# Designing a nanobody against a Methanobrevibacter redox-active disulfide protein

Target sequence: MVYKVEVFTSPTCPHCPGAVRLVEKAKEELGDALDVTIYNTAEAEAMEIARKYHIMYVPTIIIDGEIKFQGAPSYDELMAELK

Starting nanobody, numbered sequentially along the chain: EVQLVESGGGLVQPGGSLRLSCAASGRTDSIEAMAWFRQAPGQEREFVAGISWSSGSTLYADSVRGRFTNSRDNSKNTLYLQMNSLRAEDTAVYYCAALALHPVPGEDRPILEFYWGQGTLVTVSS

In silico complex, binder last:
Amino acid sequence: MVYKVEVFTSPTCPHCPGAVRLVEKAKEELGDALDVTIYNTAEAEAMEIARKYHIMYVPTIIIDGEIKFQGAPSYDELMAELK
Amino acid sequence: EVQLVESGGGLVQPGGSLRLSCAASGRTDSIEAMAWFRQAPGQEREFVAGISWSSGSTLYADSVRGRFTNSRDNSKNTLYLQMNSLRAEDTAVYYCAALALHPVPGEDRPILEFYWGQGTLVTVSS
């Protein structure tokens, strides 16, 4: 089964680089089981995504269309949602 | 906070052109991106065109690609939408939107907020 993971970020967000690194590490470990997309508020497409999910914080991690984390989780917390 | 004021709507014939403006005021330094949305009667509000405030990168809905052009004037904090080759299906209230990022004292998660203008009506009719 493939998990769709979307990470919503901003250039000025201090914890966003850490959240991206965690998701990238998960992608390295799980390979084709993850479909990862990183959104950034500096990009025009981010507005539609933020509206669609009603995102209120960065970073936000969305798994299979549901917000799972608002803020950067630990790696263990992230992997628990991807088991 | 951020205030958005749209202008430039009106009645135009099919094949005509209009230029919409959206002037941003208030805490405009917090804006990350701006966009145009539109809503026809009985329809959901749909994305039309967006622009990154920092990079100037643009995105267009497929229905308007090649006919509409987003642009901005950084010195006036103003977003423009040039609409060419207008069709009856473009009839809608056009809304300007801004996505802004605000720090929260005592939290390490800044808040994202959408700001909306009141809309400007575009009618494309013979």

All structures and outcomes here are computed rather than measured, with each substitution judged by its predicted interface.

## Design 1: E32R and R109P

What happens with arginine at binder position 32 and proline at 109?

Prediction: The pair is predicted to impair binding. Originally, Glu32 in CDR1 hydrogen-bonds to target Thr41, while Arg109 in CDR3 meets target Tyr57 and the Gln70 backbone. The variant cannot be placed reliably, and neither substitution can be blamed alone. Both are dropped.

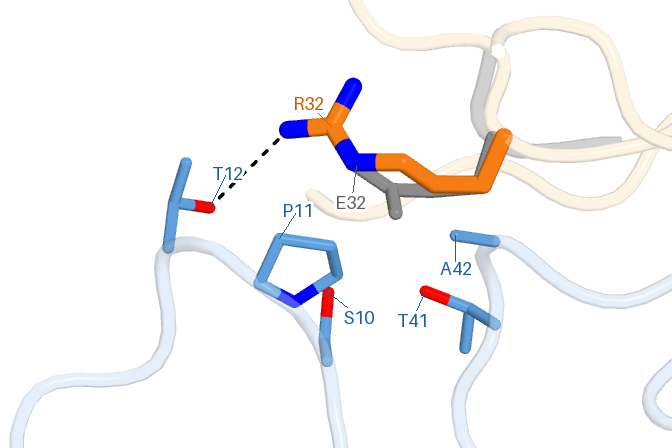
E32R near target Ser10, Thr12, Thr41 and Ala42, with the old side chain gray, the new one orange and target residues blue. The close-ups each come from a single predicted structure, whose polar contacts are dashed; the text follows the consensus of the predictions, so the two can differ.

## Design 2: I111R

How does arginine compare with isoleucine at CDR3 position 111?

Prediction: The modelled interface improves. Both side chains rest against target Tyr57. Next door, binder Pro110 gains contact with target Pro14 and a backbone hydrogen bond to target Val58, so the benefit may come from how the loop settles. I111R enters the parent sequence, the best design so far.

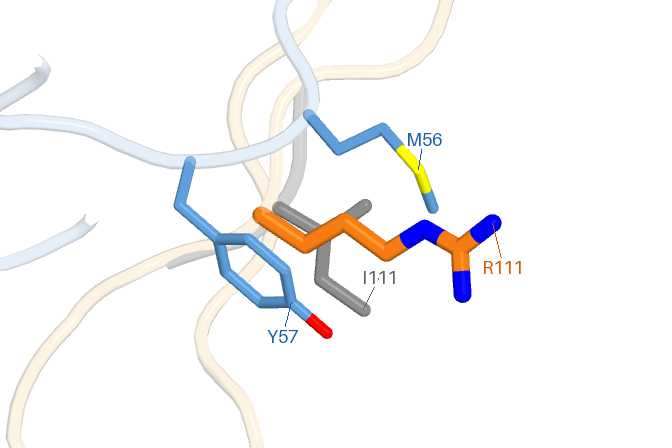
I111R beside target Met56 and Tyr57.

## Design 3: L101A

What does shortening binder Leu101 do?

Prediction: This design scores below the parent sequence. Leucine only grazes target Ser10, Thr12 and Val58, and alanine no longer reaches Val58. Binder Pro110 and Leu112 also lose contacts, suggesting that Leu101 helps support CDR3. Leucine stays.

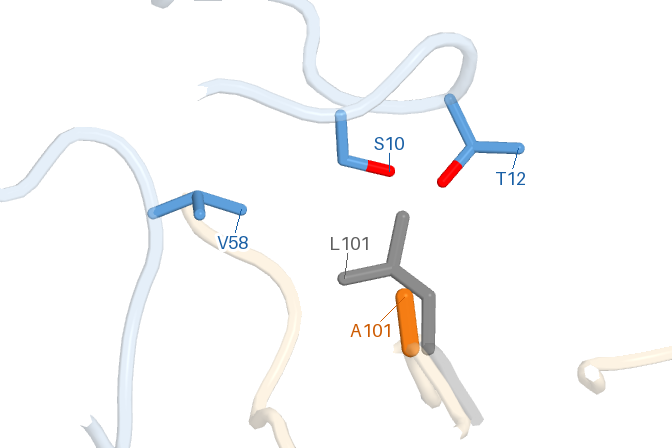
L101A near target Ser10, Thr12 and Val58.

## Design 4: F114N

What if asparagine replaces Phe114 in CDR3?

Prediction: The variant is expected to be a weaker binder. The phenylalanine ring lies against target Met47, Ala50 and Arg51, a helical patch that a small polar group probably covers poorly. No dependable pose emerges to confirm this, and Phe114 is retained.

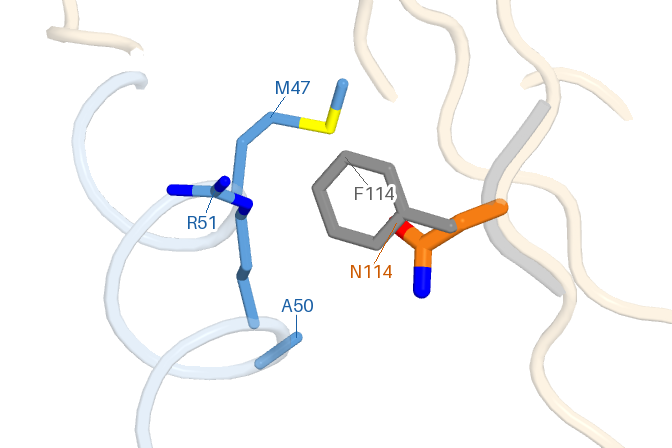
F114N with target Met47, Ala50 and Arg51.

## Design 5: L101R

How does arginine fare at binder position 101?

Prediction: The modelled interface deteriorates. Of leucine's light contacts, only target Thr12 remains, and binder Pro110 loses its packing with target Cys13 and Pro14. New hydrogen bonds elsewhere apparently do not compensate. Leucine again stays.

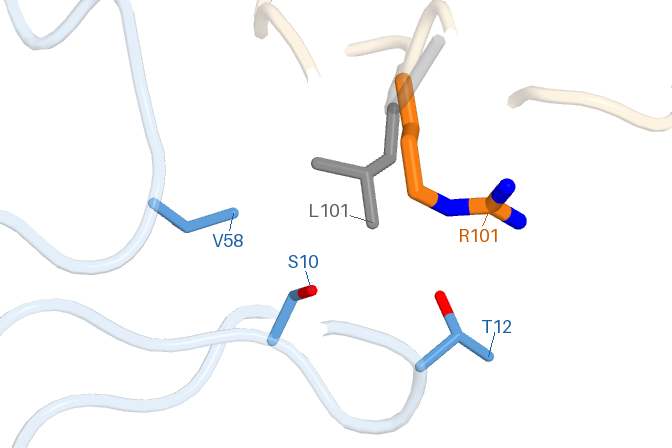
L101R near target Ser10, Thr12 and Val58.

## Design 6: R111K

Does it matter which positive side chain occupies binder position 111?

Prediction: Lysine scores level with arginine. It keeps the contact with target Tyr57 and adds target Met56, to no evident advantage. The parent sequence keeps Arg111.

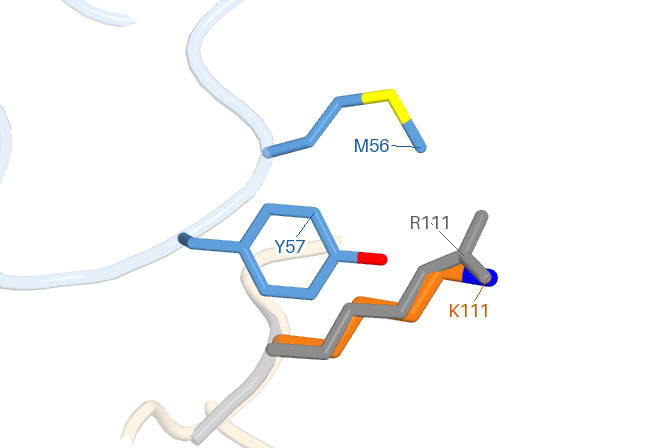
R111K beside target Met56 and Tyr57.

## Design 7: S52L

What follows when Ser52 in CDR2 becomes leucine?

Prediction: The substitution is predicted to impair binding. Serine hydrogen-bonds to the backbone of target Ala42, whereas leucine can only lean against that residue. Losing the polar link is a likely cause, though contacts also shift elsewhere. Serine remains.

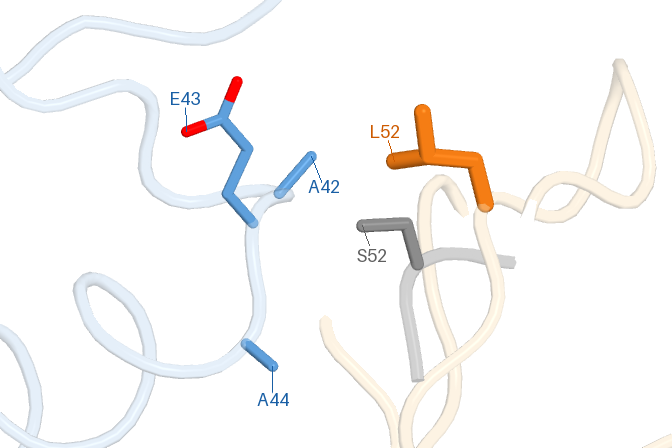
S52L with target Ala42, Glu43 and Ala44.

## Design 8: P110Y

What is the effect of tyrosine in place of CDR3's Pro110?

Prediction: The design is expected to be a much stronger binder. Tyrosine preserves the backbone hydrogen bond to target Val58 and the contacts with target Cys13 and Pro14, while trading packing against Val58 for target His15. The backbone of binder Glu107 also gains a hydrogen bond to His15. A broad ring plausibly covers the target's Cys-Pro-His-Cys motif better than compact proline. P110Y is carried forward.

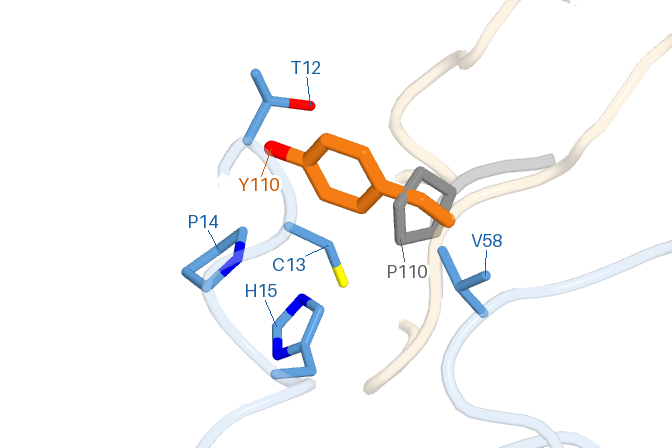
P110Y with target Cys13, Pro14, His15 and Val58.

## Design 9: R111I

With Tyr110 in the binder, what does restoring Ile111 do?

Prediction: Modelled binding is essentially unchanged. Either residue contacts target Tyr57. Arginine's earlier advantage seems to depend on context, perhaps because Tyr110 now seats the loop. Arg111 stays.

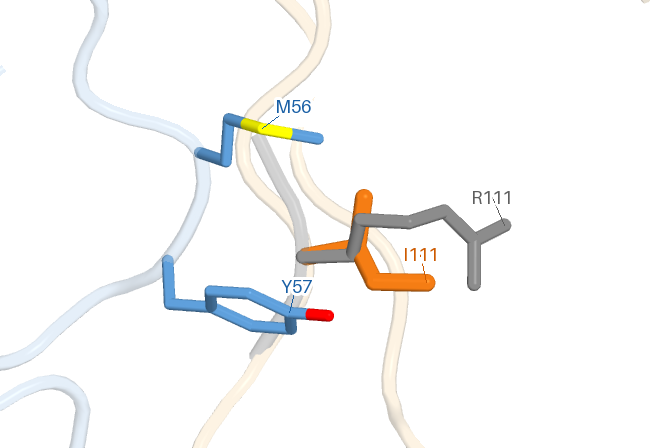
R111I beside target Met56 and Tyr57.

## Design 10: G50Y

What happens when Gly50 in CDR2 becomes tyrosine?

Prediction: It scores below the parent sequence. Glycine hardly reaches target Ala44, while tyrosine contacts target Ala42, Glu43, Ala44 and Met47 and hydrogen-bonds to the backbone there. However, binder Ser52 loses its bond to Ala42, and binder Phe37 and Leu59 part from target Arg51 and Glu45, respectively. The ring may make its contacts by displacing others, and it is not kept.

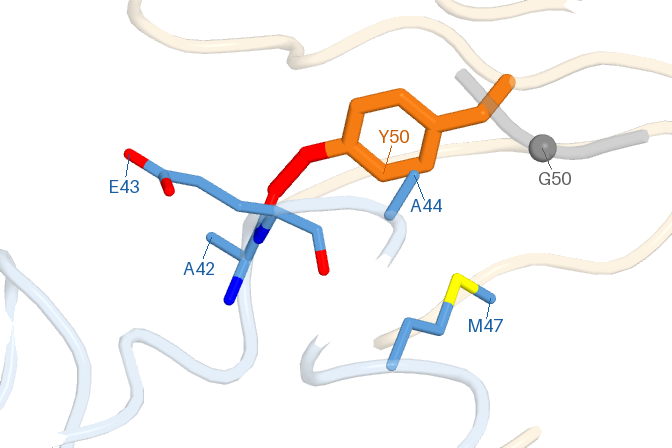
G50Y among target Ala42, Glu43, Ala44 and Met47.

## Design 11: L112K

How does the interface respond to lysine at CDR3 position 112?

Prediction: The modelled interface deteriorates sharply. Leucine nestles among target Thr41, Met56 and Tyr57. Lysine keeps the backbone hydrogen bond to Met56 but lies against target Ile55, Met56 and Val58, where burying a charge is probably costly. Binder Ala35 and Trp116 also lose contact with target Met47 and Arg51, respectively. Leu112 is retained.

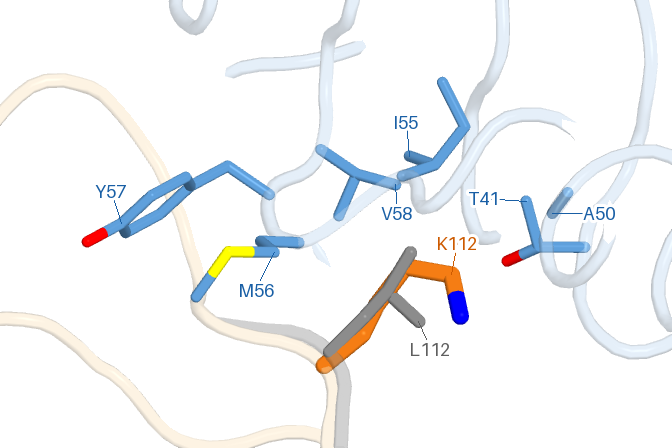
L112K among target Thr41, Ile55, Met56, Tyr57 and Val58.

## Design 12: D108Y

What does an aromatic ring do at CDR3 position 108?

Prediction: The design scores about the same as the parent sequence. Aspartate only brushes target His15, Pro59, Gly71 and Ala72. Tyrosine sits more closely against His15, which seems to add little. Asp108 remains.

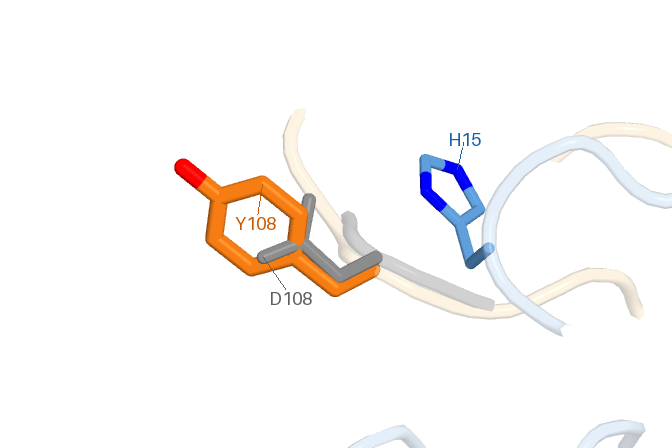
D108Y beside target His15.

## Design 13: L59N

What if Leu59 in CDR2 becomes asparagine?

Prediction: Binding is expected to be similar. Leucine touches target Ala44 and Glu45, and asparagine only Glu45, suggesting that the Ala44 contact is dispensable. The parent sequence is unchanged.

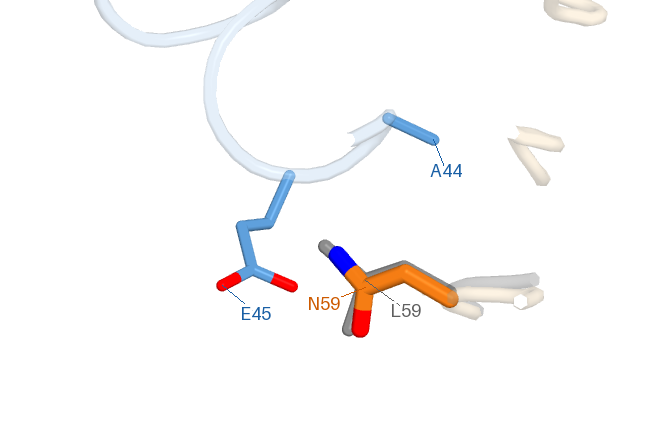
L59N with target Ala44 and Glu45.

## Design 14: Y110W

How does tryptophan compare with tyrosine at binder position 110?

Prediction: The two score alike. Tryptophan keeps target Cys13, Pro14 and the backbone bond to Val58, exchanging target His15 for Thr12. Aromatic coverage thus appears more important than tyrosine's hydroxyl. Tyr110 stays.

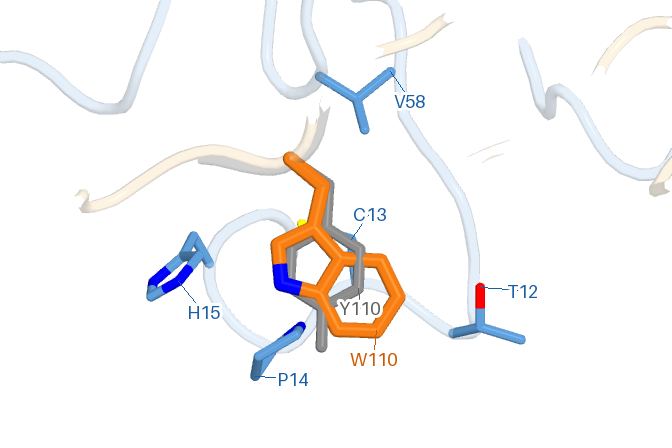
Y110W with target Thr12, Cys13, Pro14, His15 and Val58.

## Design 15: D108T

What about threonine at binder position 108?

Prediction: The modelled interface holds steady. Like tyrosine, threonine firms up aspartate's glancing contact with target His15, so this position seems tolerant of size and of losing its charge. Asp108 is kept.

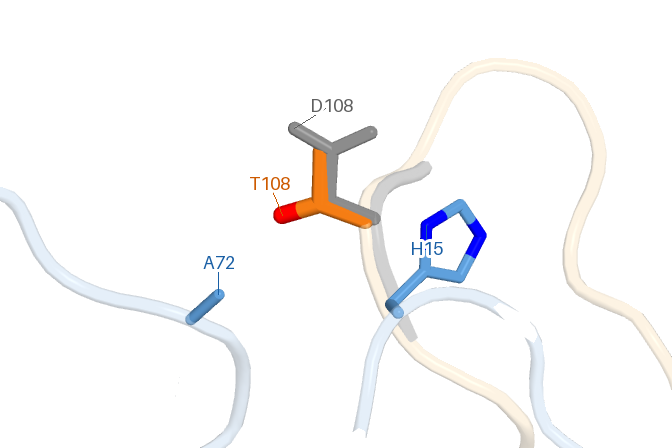
D108T near target His15 and Ala72.

## Design 16: E32L

What results from replacing Glu32 in CDR1 with leucine?

Prediction: This substitution is predicted to improve binding. In the parent sequence, glutamate hydrogen-bonds to target Ser10, Thr12 and Thr41. Leucine gives up those bonds and fits against target Thr41 and Ala42. Possibly the bonds do not repay the cost of stripping water from a charged group. E32L joins the parent sequence.

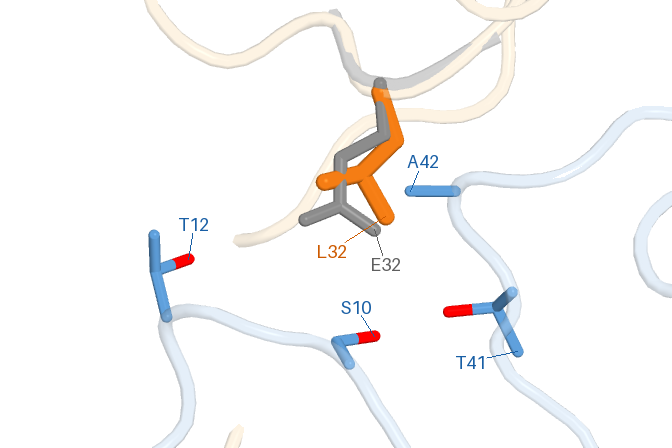
E32L near target Ser10, Thr12, Thr41 and Ala42.

## Design 17: S52N and S57R

What do asparagine at 52 and arginine at 57 do together in CDR2?

Prediction: The result is expected to be a stronger binder. Asn52 keeps serine's hydrogen bond to the target Ala42 backbone and also bonds to target Glu43. Arg57 forms a salt bridge with Glu43, which Ser57 scarcely reaches. Both suit an acidic partner, but their contributions cannot be separated. Both are kept.

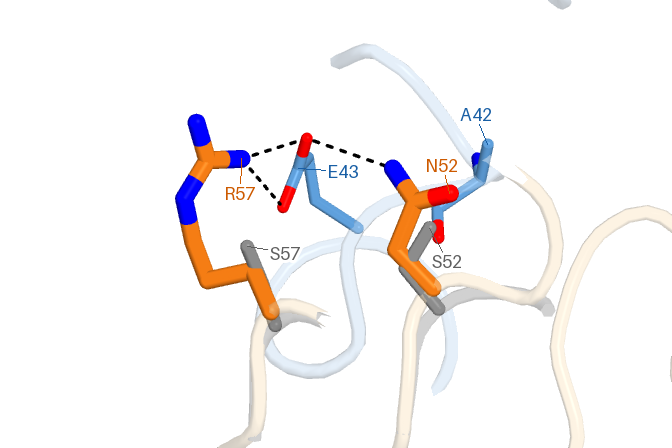
S52N and S57R with target Ala42 and Glu43.

## The final design

The best design combines E32L, S52N, S57R, P110Y and I111R. Its interface is modelled with confidence, and it scores far above the starting nanobody.

Final sequence: EVQLVESGGGLVQPGGSLRLSCAASGRTDSILAMAWFRQAPGQEREFVAGINWSSGRTLYADSVRGRFTNSRDNSKNTLYLQMNSLRAEDTAVYYCAALALHPVPGEDRYRLEFYWGQGTLVTVSS

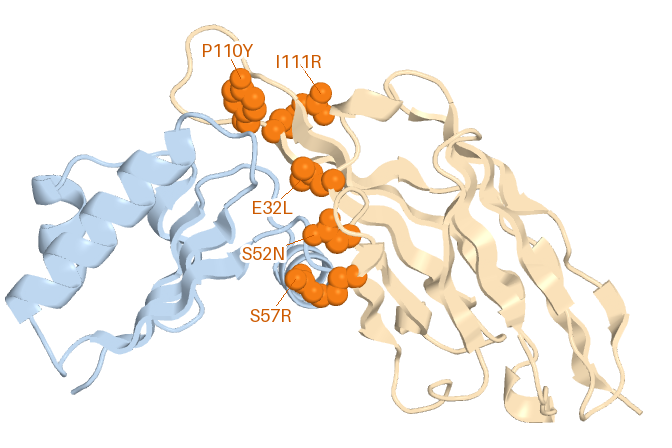
The final complex, with the target pale blue, the binder pale orange and side chains that differ from the start as orange spheres.

## What this target wants from a binder

The predictions favor a CDR3 with an aromatic residue at 110 over target Cys13 and Pro14, and leucine at 112, their backbones bonded to target Val58 and Met56, respectively. They also favor keeping Leu101 near target Thr12 and Phe114 against target Met47 and Arg51.

In CDR1, leucine is preferred to glutamate at 32. In CDR2, the favored arrangement is polar: a hydrogen-bonding side chain at 52 for the target Ala42 backbone, with Asn52 and Arg57 together engaging target Glu43. Binder positions 59 and 108 tolerate the substitutions tried, as does 111 once Tyr110 is present.

The predictions argue most strongly against lysine at binder position 112, and also against tyrosine at 50, leucine at 52, alanine or arginine at 101, asparagine at 114, and the pairing of E32R with R109P.